# Antibody mutations at the interface with UPF0235 protein KKY_3248

The target is UPF0235 protein KKY_3248 from Devosiaceae.

Target sequence: MTGPTFYTLLADGARVGLRVTPNADANRIEGARIRADGACLLAVRVCAPPDKGAANTAVIALLAKALSLPKSALTLASGQTSRTKVILVRGEPGPLFSALESLAAR

Starting Fv, numbered sequentially along each chain: VH: EVQLVQSGAEVKKPGESLKISCKGSGYTVTNNGIGWVRQMPGKGLEWMGFINLDNSYTNYAPSFQGQVTISADKSISTAYLQWSSLKASDTAMYYCARILGFYRDDKGFSWGQGTLVTVSS VL: DIQMTQSPSSLSASVGDRVTITCRASQSIYNFLAWYQQKPGKAPKLLIYAANRLLSGVPSRFSGSGSGTDFTLTISSLQPEDFATYYCQQLFTYPRTFGQGTKVEIK

Co-folded model of the target and the binder:
């Protein structure tokens, strides 16, 4: 039996759900969190403010670095103005599984 | 629930072109990839490559890169395998298969029935 | 590319025998492994995914084990309909390579 997870593997990548805290004291990935409604999201803090896409840009940069991928492999799929975001990550599913599991444990 | 129906058997001569099809039905899954597998007479299974039907991203096994073209028409849920110039060594059974979403997603997995391609003078 | 080596290439067995087929990956693939059964003239049929999970409708005499690089398919009591060729496939990276197959024949 596996617990809830913040990502879904695809044939050519992964769909990653995030909970983003902008205006934070640091840029940091804080691991998987389960919300009151049962959703599992990767908690992420960024210093950037939420307006004009600054937080979105910071989130993509932080996640790309953590996954050892170029920023161009990541696309914001939903949550442009929301703290709950979905990012599409291009890559091979096995290596992505390995990297995303290491992020969950933080 | 997912069915993959392939186009019928083909008898061709070397140098001719060919495009075979794999039509999917009965699925609405988010992990929408079709893989192609070759089986030469009396031999094992060989992975050729895949296509994501949603965005047409393709990946080829190195030995098939430049040898075939994998394409799709999303509007009719169909993937294609195409040769511009067939060789006798292309004689084989060709299967399409729905790509597994990995160890957490076995929904709708299936293989097509196969398309026999015979290339002879 | 990840190479998948199956053993044995063929075997002869009687109905009721316990049959064990192994598959070794050239690098860790975690549990990203599938097992297929293929009968002559037919498409392959998925038996096991995620190394040890039986697909719905597959008889319980089939089981899979292993993780990392070493994997095993076991048929606890061979039945007449189990005479076929069996393949492993790694699902970790592309190309999603197959083992060379194991033909199970009647003794």
């Amino acid at each position: 039996m596996t617990g809830p997870t913040f990502y879904t593997l695809l044939a050519d990548g992964a769909r990653v759900g995030l909970r983003v805290t902008p205006n934070a004291d640091a840029n940091r990935i804080e691991g998987a969190r389960i919300r009151a409604d049962g959703a599992c999201l990767l908690a992420v803090r960024v210093c950037a403010p939420p307006d004009k896409g600054a937080a979105n840009t910071a989130v993509i940069a932080l996640l790309a670095k953590a996954l050892s991928l170029p920023k161009s492999a990541l696309t914001l799929a939903s949550g442009q103005t929301s703290r709950t975001k979905v990012i599409l990550v291009r890559g091979e599913p096995g290596p992505l599984f390995s990297a995303l599991e290491s992020l969950a444990a933080r | 629930e997912v069915q993959l129906v392939q186009s019928g058997a083909e008898v061709k001569k070397p140098g001719e072109s060919l495009k075979i099809s794999c039509k999917g039905s009965g699925y609405t899954v988010t992990n929408n990839g079709i893989g192609w597998v070759r089986q030469m007479p009396g031999k094992g299974l060989e992975w050729m490559g895949f296509i994501n039907l949603d965005n047409s991203y393709t990946n080829y096994a190195p030995s098939f890169q430049g040898q075939v073209t994998i394409s799709a028409d999303k509007s009719i849920s169909t993937a294609y395998l195409q040769w511009s110039s067939l060789k006798a060594s292309d004689t084989a059974m060709y299967y399409c298969a729905r790509i597994l979403g990995f160890y957490r997603d076995d929904k709708g997995f299936s293989w097509g029935q196969g398309t026999l391609v015979t290339v002879s003078s | 590319d990840i190479q998948m080596t199956q053993s044995p290439s063929s075997l002869s067995a009687s109905v009721g025998d316990r049959v064990t087929i192994t598959c070794r990956a050239s690098q860790s693939i975690y549990n990203f492994l599938a097992w297929y059964q293929q009968k002559p003239g037919k498409a392959p049929k998925l038996l096991i995914y995620a190394a040890n999970r039986l697909l719905s409708g597959v008889p319980s005499r089939f089981s899979g084990s292993g993780s990392g690089t070493d994997f095993t398919l076991t048929i606890s009591s061979l039945q007449p309909e189990d005479f076929a060729t069996y393949y492993c496939q790694q699902l970790f990276t592309y190309p999603r390579t197959f083992g060379q197959g194991t033909k199970v024949e009647i003794k």

All structures and binding outcomes here are computed predictions, with no affinity measurements behind them.

## CDR-H3, CDR-L3 and neighboring loops

Round 1 combines heavy-chain Y to T at position 57, heavy-chain F to W at position 102 and light-chain F to M at position 92. Y57 rests on target D12 and R90, while F102 has no stable contact. F92 lies against target G94 and P95, sharing a backbone hydrogen bond with G94. The predicted effect is strongly negative, and the starting design remains the incumbent, or best so far. No reliable pose emerges. Losing two contacting rings could explain this, but the mutations are not separated.

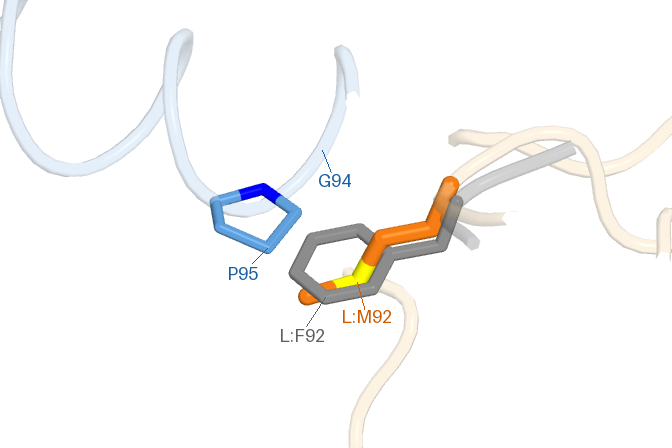
Light-chain F to M at position 92, overlaid on the earlier pose near target G94 and P95, with the old side chain gray, the new one orange and target residues blue. These views use one predicted model apiece and draw its polar contacts as dashes; only those that persist from model to model count as bonds in the text.

Round 2 makes heavy-chain G to V at position 101, heavy-chain R to I at position 104 and light-chain Y to S at position 94. G101 has no lasting contact, and R104 only grazes the target, mainly near its N-terminus. Y94 meets target A11 and P93 and hydrogen-bonds to the A11 backbone. The combination is expected to enhance affinity greatly and becomes the incumbent.

The pose shifts. V101 settles against target L9, L10, A11 and P93, while I104 makes no stable contact. S94 hydrogen-bonds to target E92 through both backbone and side chain, and light-chain R96 takes over the bond to the A11 backbone. Added nonpolar packing and a better polar fit are both plausible causes, although no single mutation can be credited.

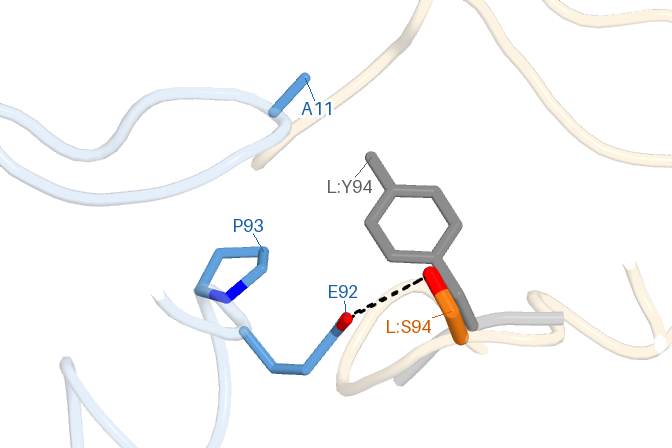
Light-chain Y to S at position 94, with target A11, E92 and P93.

Round 3 changes light-chain F to I at position 92, replacing the ring beside target G94 and P95. This ranks far worse, and the complex cannot be modelled with confidence. Hydrophobicity alone seems insufficient: a β-branched side chain may fit poorly against this helix start or disturb the backbone hydrogen bond.

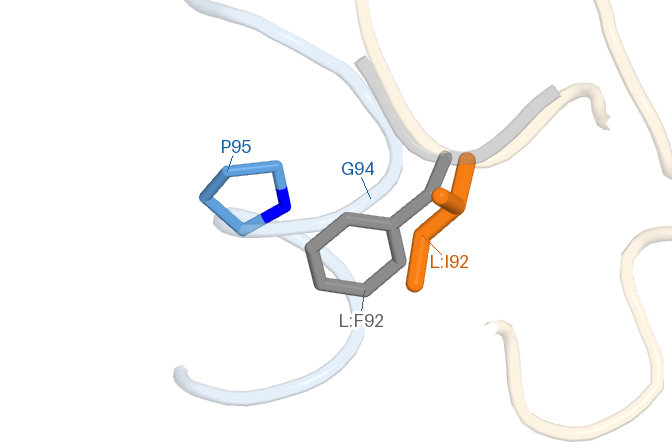
Light-chain F to I at position 92, with target G94 and P95.

Round 4 introduces three heavy-chain mutations: N to Y at position 31, N to G at position 59 and Y to F at position 103. Neither asparagine holds a contact in the incumbent, and Y103 touches target M1. The set is expected to reduce affinity. Y31 reaches target A11, F103 adds target L9 and F97, and light-chain R96 gains a salt bridge to target E92, while G59 stays out of contact. However, heavy-chain F50 and V101 both lose A11, so the new contacts may displace more useful ones.

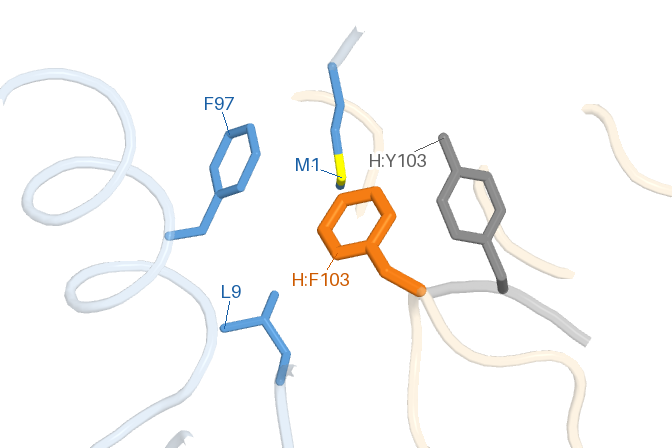
Heavy-chain Y to F at position 103, with target M1, L9 and F97.

In round 5, heavy-chain Y to I at position 57 and Y to F at position 103 accompany light-chain S to Y at position 94. The original residues contact target D12, M1 and E92, respectively. The variant ranks much worse and has no dependable pose. Restoring tyrosine may disrupt the serine's bonds to E92, but losing the ring at position 57 is also a candidate.

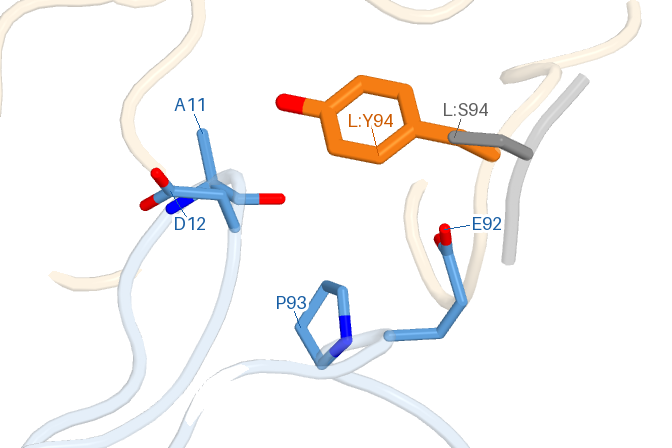
Light-chain S to Y at position 94, overlaid on the earlier pose near target A11, D12, E92 and P93.

## Polar contacts and the surrounding aromatic residues

Round 6 changes heavy-chain N to D at position 55, where the amide hydrogen-bonds to target D12. The predicted effect is positive, and this variant becomes the incumbent. D55 forms a salt bridge with target R90, which apparently outweighs its closeness to the similarly charged D12. Heavy-chain Y57 also regains R90, and light-chain R96 adds a salt bridge to target E92 and packing against P93.

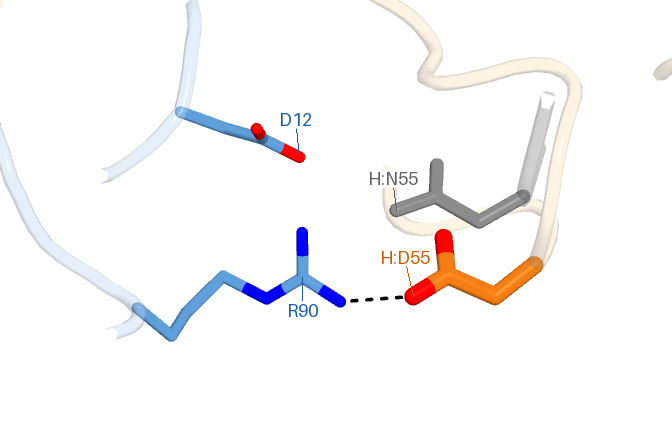
Heavy-chain N to D at position 55, with target D12 and R90.

Round 7 joins heavy-chain Y to F at position 57 with light-chain L to V at position 91 and F to Y at position 92. Y57 covers target D12 and R90, L91 skims target P93, and F92 sits on target G94 and P95. Together they are predicted to be harmful. The contacts offer no explanation, since all persist and Y92 adds a hydrogen bond to target S98.

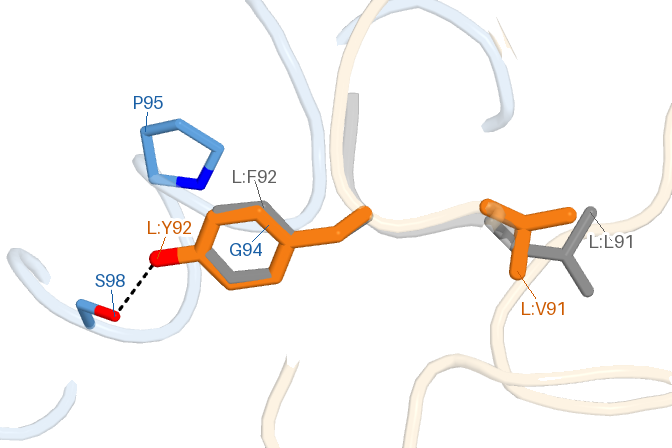
Light-chain F to Y at position 92 and L to V at position 91, with target G94, P95 and S98.

Round 8 makes heavy-chain D to N at position 55, heavy-chain V to L at position 101 and light-chain Y to W at position 30. D55 pairs with target R90, and V101 now contacts target L10 and A11. Y30 lies on target F97 and S98 and hydrogen-bonds to S98. The result ranks worse. N55 exchanges the salt bridge for its former bond to target D12, L101 trades A11 for P93, and W30 keeps the packing without the hydrogen bond. Reversing round 6 probably contributes, though the other losses may also matter.

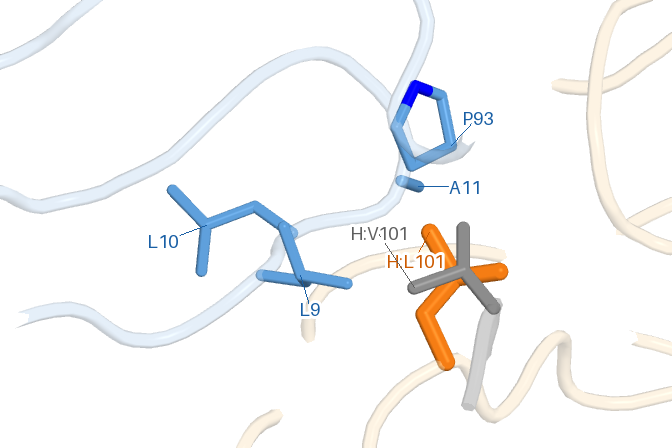
Heavy-chain V to L at position 101, with target L9, L10, A11 and P93.

Round 9 tests light-chain F to Y at position 92 alone, at the contact with target G94 and P95. It is predicted to be harmless but is not adopted. Tyrosine preserves the ring contacts and backbone bond, and its extra bond to target S98 brings no evident gain, perhaps because water serves equally well. This points to the other mutations as the source of the loss in round 7.

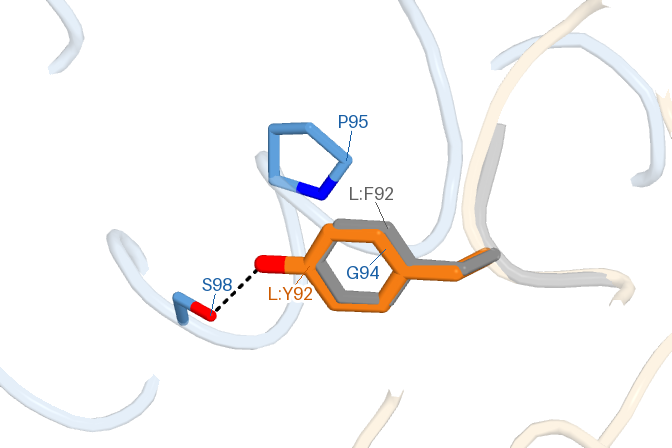
Light-chain F to Y at position 92, with target G94, P95 and S98.

Round 10 changes light-chain R to E at position 96. The arginine bonds to the target A11 backbone, pairs with E92 and leans on P93. A sharp reduction in affinity is expected, and no convincing pose is found. Glutamate cannot donate the hydrogen bond and would probably repel E92.

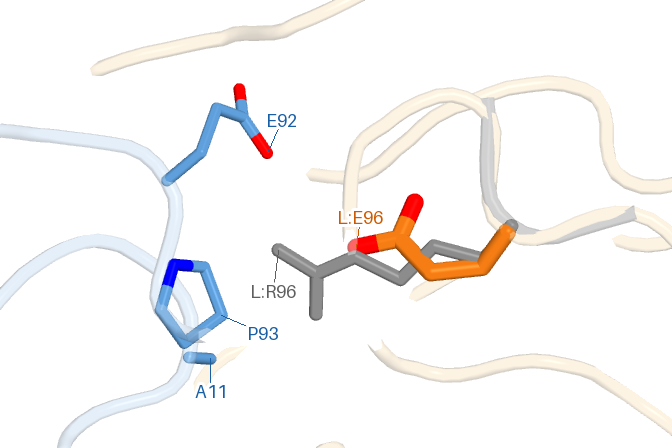
Light-chain R to E at position 96, overlaid on the earlier pose near target A11, E92 and P93.

## The heavy-chain side of the interface

Round 11 makes heavy-chain Y to L at position 57, where the ring spans target D12 and R90. The mutation is predicted to be very harmful. Leucine retains only R90, suggesting that a broad, flat side chain is needed to cover both.

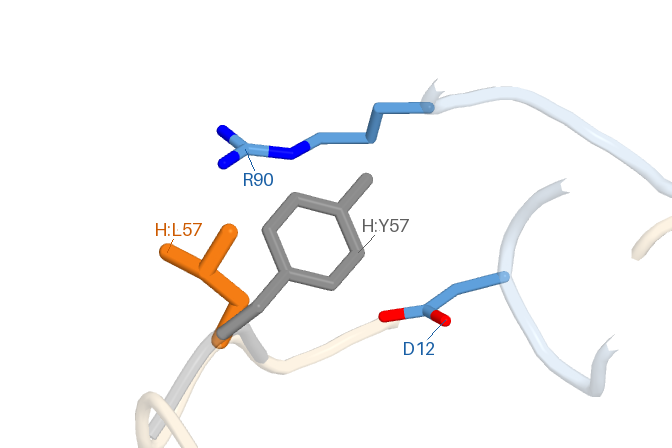
Heavy-chain Y to L at position 57, with target D12 and R90.

Round 12 replaces the same ring over target D12 and R90, with heavy-chain Y to V at position 57. This ranks worse than the incumbent. Valine also keeps R90 and loses D12, consistent with a preference for the ring. The contacts do not reveal why its penalty is smaller than leucine's.

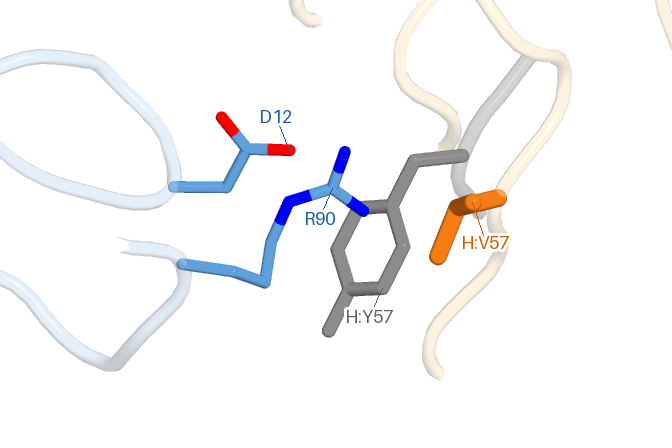
Heavy-chain Y to V at position 57, with target D12 and R90.

Round 13 changes heavy-chain Y to A at position 103, which has no persistent contact in the current incumbent. The predicted effect is neutral, and tyrosine stays. Alanine makes no stable contact either, so this side chain appears dispensable in the present pose.

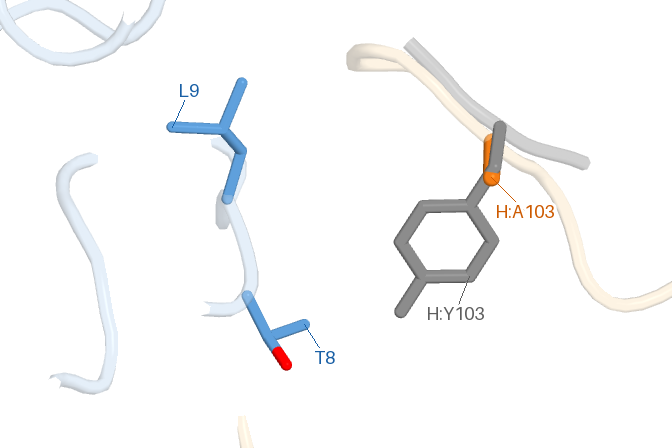
Heavy-chain Y to A at position 103, with target T8 and L9.

Round 14 makes heavy-chain D to E at position 55, where aspartate pairs with target R90 close to D12. The variant ranks far worse. Glutamate keeps the salt bridge and avoids the close approach to D12, so the contacts do not account for the loss. Its greater length and flexibility may suit the loop poorly.

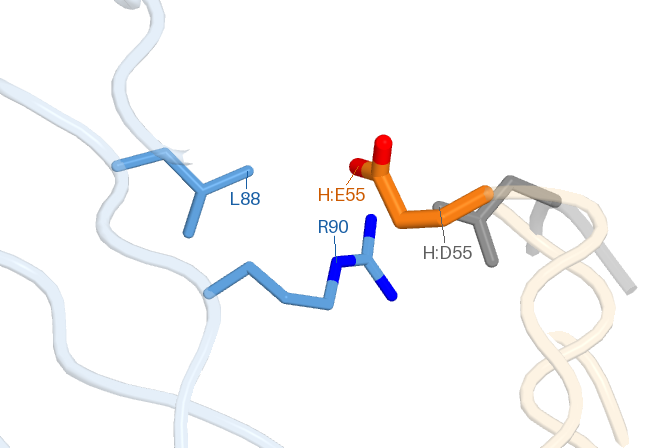
Heavy-chain D to E at position 55, with target L88 and R90.

Round 15 introduces heavy-chain F to Y at position 50, which rests against target D12. Predicted affinity is essentially unchanged, and the incumbent stands. Tyrosine makes the same contact, and its hydroxyl seems to be tolerated without finding a partner on the target.

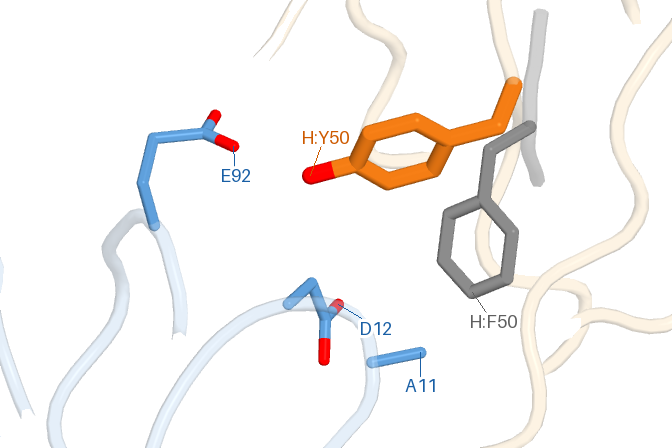
Heavy-chain F to Y at position 50, with target A11, D12 and E92.

## CDR-L3 and accompanying heavy-chain positions

Round 16 combines heavy-chain F to W at position 50 and Y to K at position 103 with light-chain F to Y at position 92. F50 touches target D12, Y103 has no regular partner, and F92 covers target G94 and P95. The predicted effect is negative. W50 keeps D12, K103 remains out of contact, and Y92 again bonds to target S98, but heavy-chain N52 and Y57 lose their packing against D12. Since Y92 alone is neutral, crowding by tryptophan is a reasonable, unconfirmed explanation.

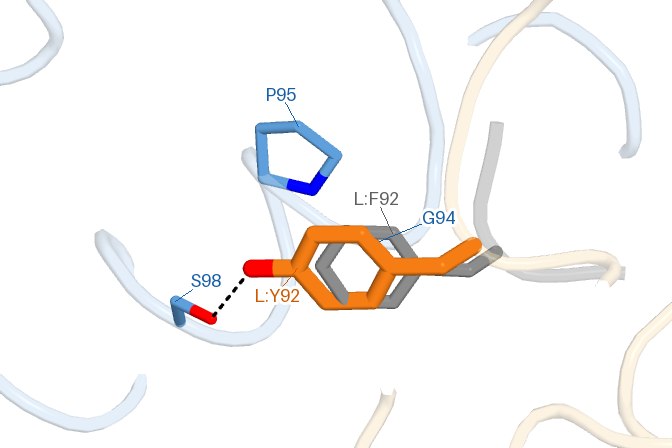
Light-chain F to Y at position 92, with target G94, P95 and S98.

Round 17 makes heavy-chain N to H at position 59, heavy-chain I to Y at position 99 and light-chain F to R at position 92. N59 and I99 only brush target E92 and A11, respectively, while F92 lies on target G94 and P95. These mutations are expected to reduce affinity substantially. H59 remains marginal, Y99 presses against A11, and R92 preserves the phenylalanine's contacts. Light-chain Y30, however, loses its packing on target F97 and its bond to S98. A weaker hold on the helix may be responsible, but it cannot be traced to one mutation.

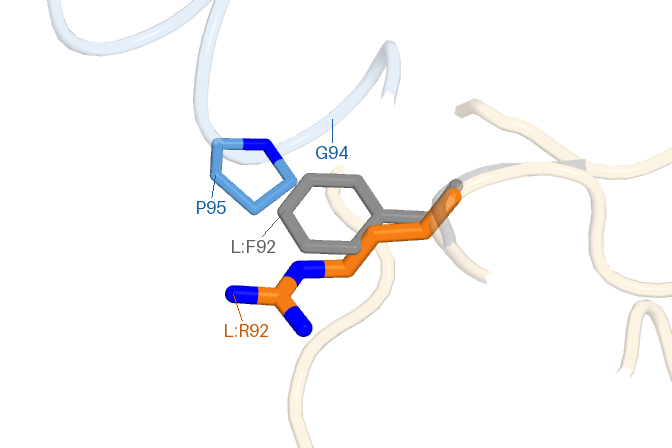
Light-chain F to R at position 92, with target G94 and P95.

Round 18 changes light-chain T to S at position 93, which contacts target E92. It ranks about level with the incumbent and is not retained. Serine keeps E92 and also touches target P95, suggesting that the threonine methyl contributes little.

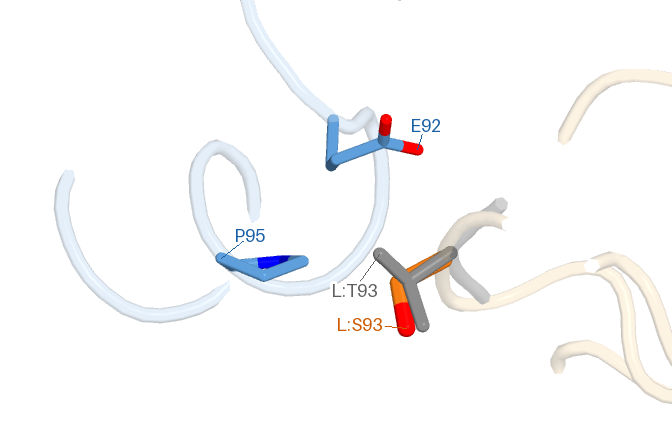
Light-chain T to S at position 93, with target E92 and P95.

## What the predictions favor at this site

The best design is the round 6 variant, which has a confidently modelled interface and ranks far better than the start. It carries heavy-chain D55, V101 and I104 and light-chain S94.

Final Fv: VH: EVQLVQSGAEVKKPGESLKISCKGSGYTVTNNGIGWVRQMPGKGLEWMGFINLDDSYTNYAPSFQGQVTISADKSISTAYLQWSSLKASDTAMYYCARILVFYIDDKGFSWGQGTLVTVSS VL: DIQMTQSPSSLSASVGDRVTITCRASQSIYNFLAWYQQKPGKAPKLLIYAANRLLSGVPSRFSGSGSGTDFTLTISSLQPEDFATYYCQQLFTSPRTFGQGTKVEIK

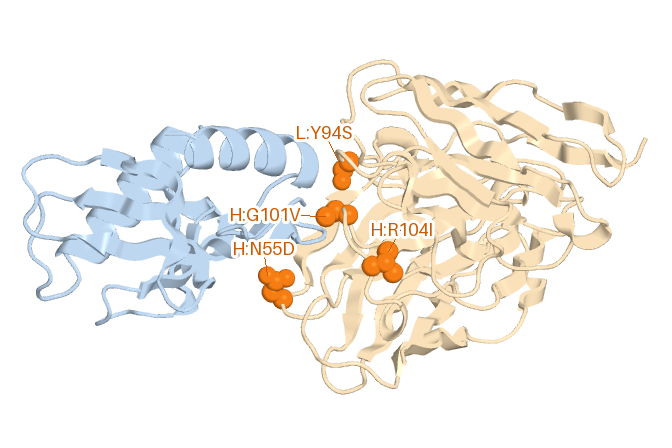
The final complex, with the target pale blue, the binder pale orange and side chains that differ from the start shown as orange spheres.

Around target D12 and R90, the predictions favor a short acid at heavy-chain position 55 and tyrosine at 57, supported by N52 and either F or Y at 50. Target E92 and the A11 backbone are best served by light-chain R96, with the small polar S94 also bonding to E92 and either T or S at 93.

On the target helix, the preference is for F or Y at light-chain position 92, with its backbone bond to G94. Light-chain Y30 and F32 cover target F97, while heavy-chain V101 and F102 provide nonpolar contacts with target M1 and L9 to A11. The support for V101 and S94 comes only from combined mutations, and heavy-chain position 103 needs no large side chain.

The clearest substitutions to avoid are aliphatic residues at heavy-chain position 57, glutamate at heavy-chain 55, isoleucine at light-chain 92 and an acid at light-chain 96. Extra bulk near target A11 and D12 also appears unfavorable, although it is tested only in combinations.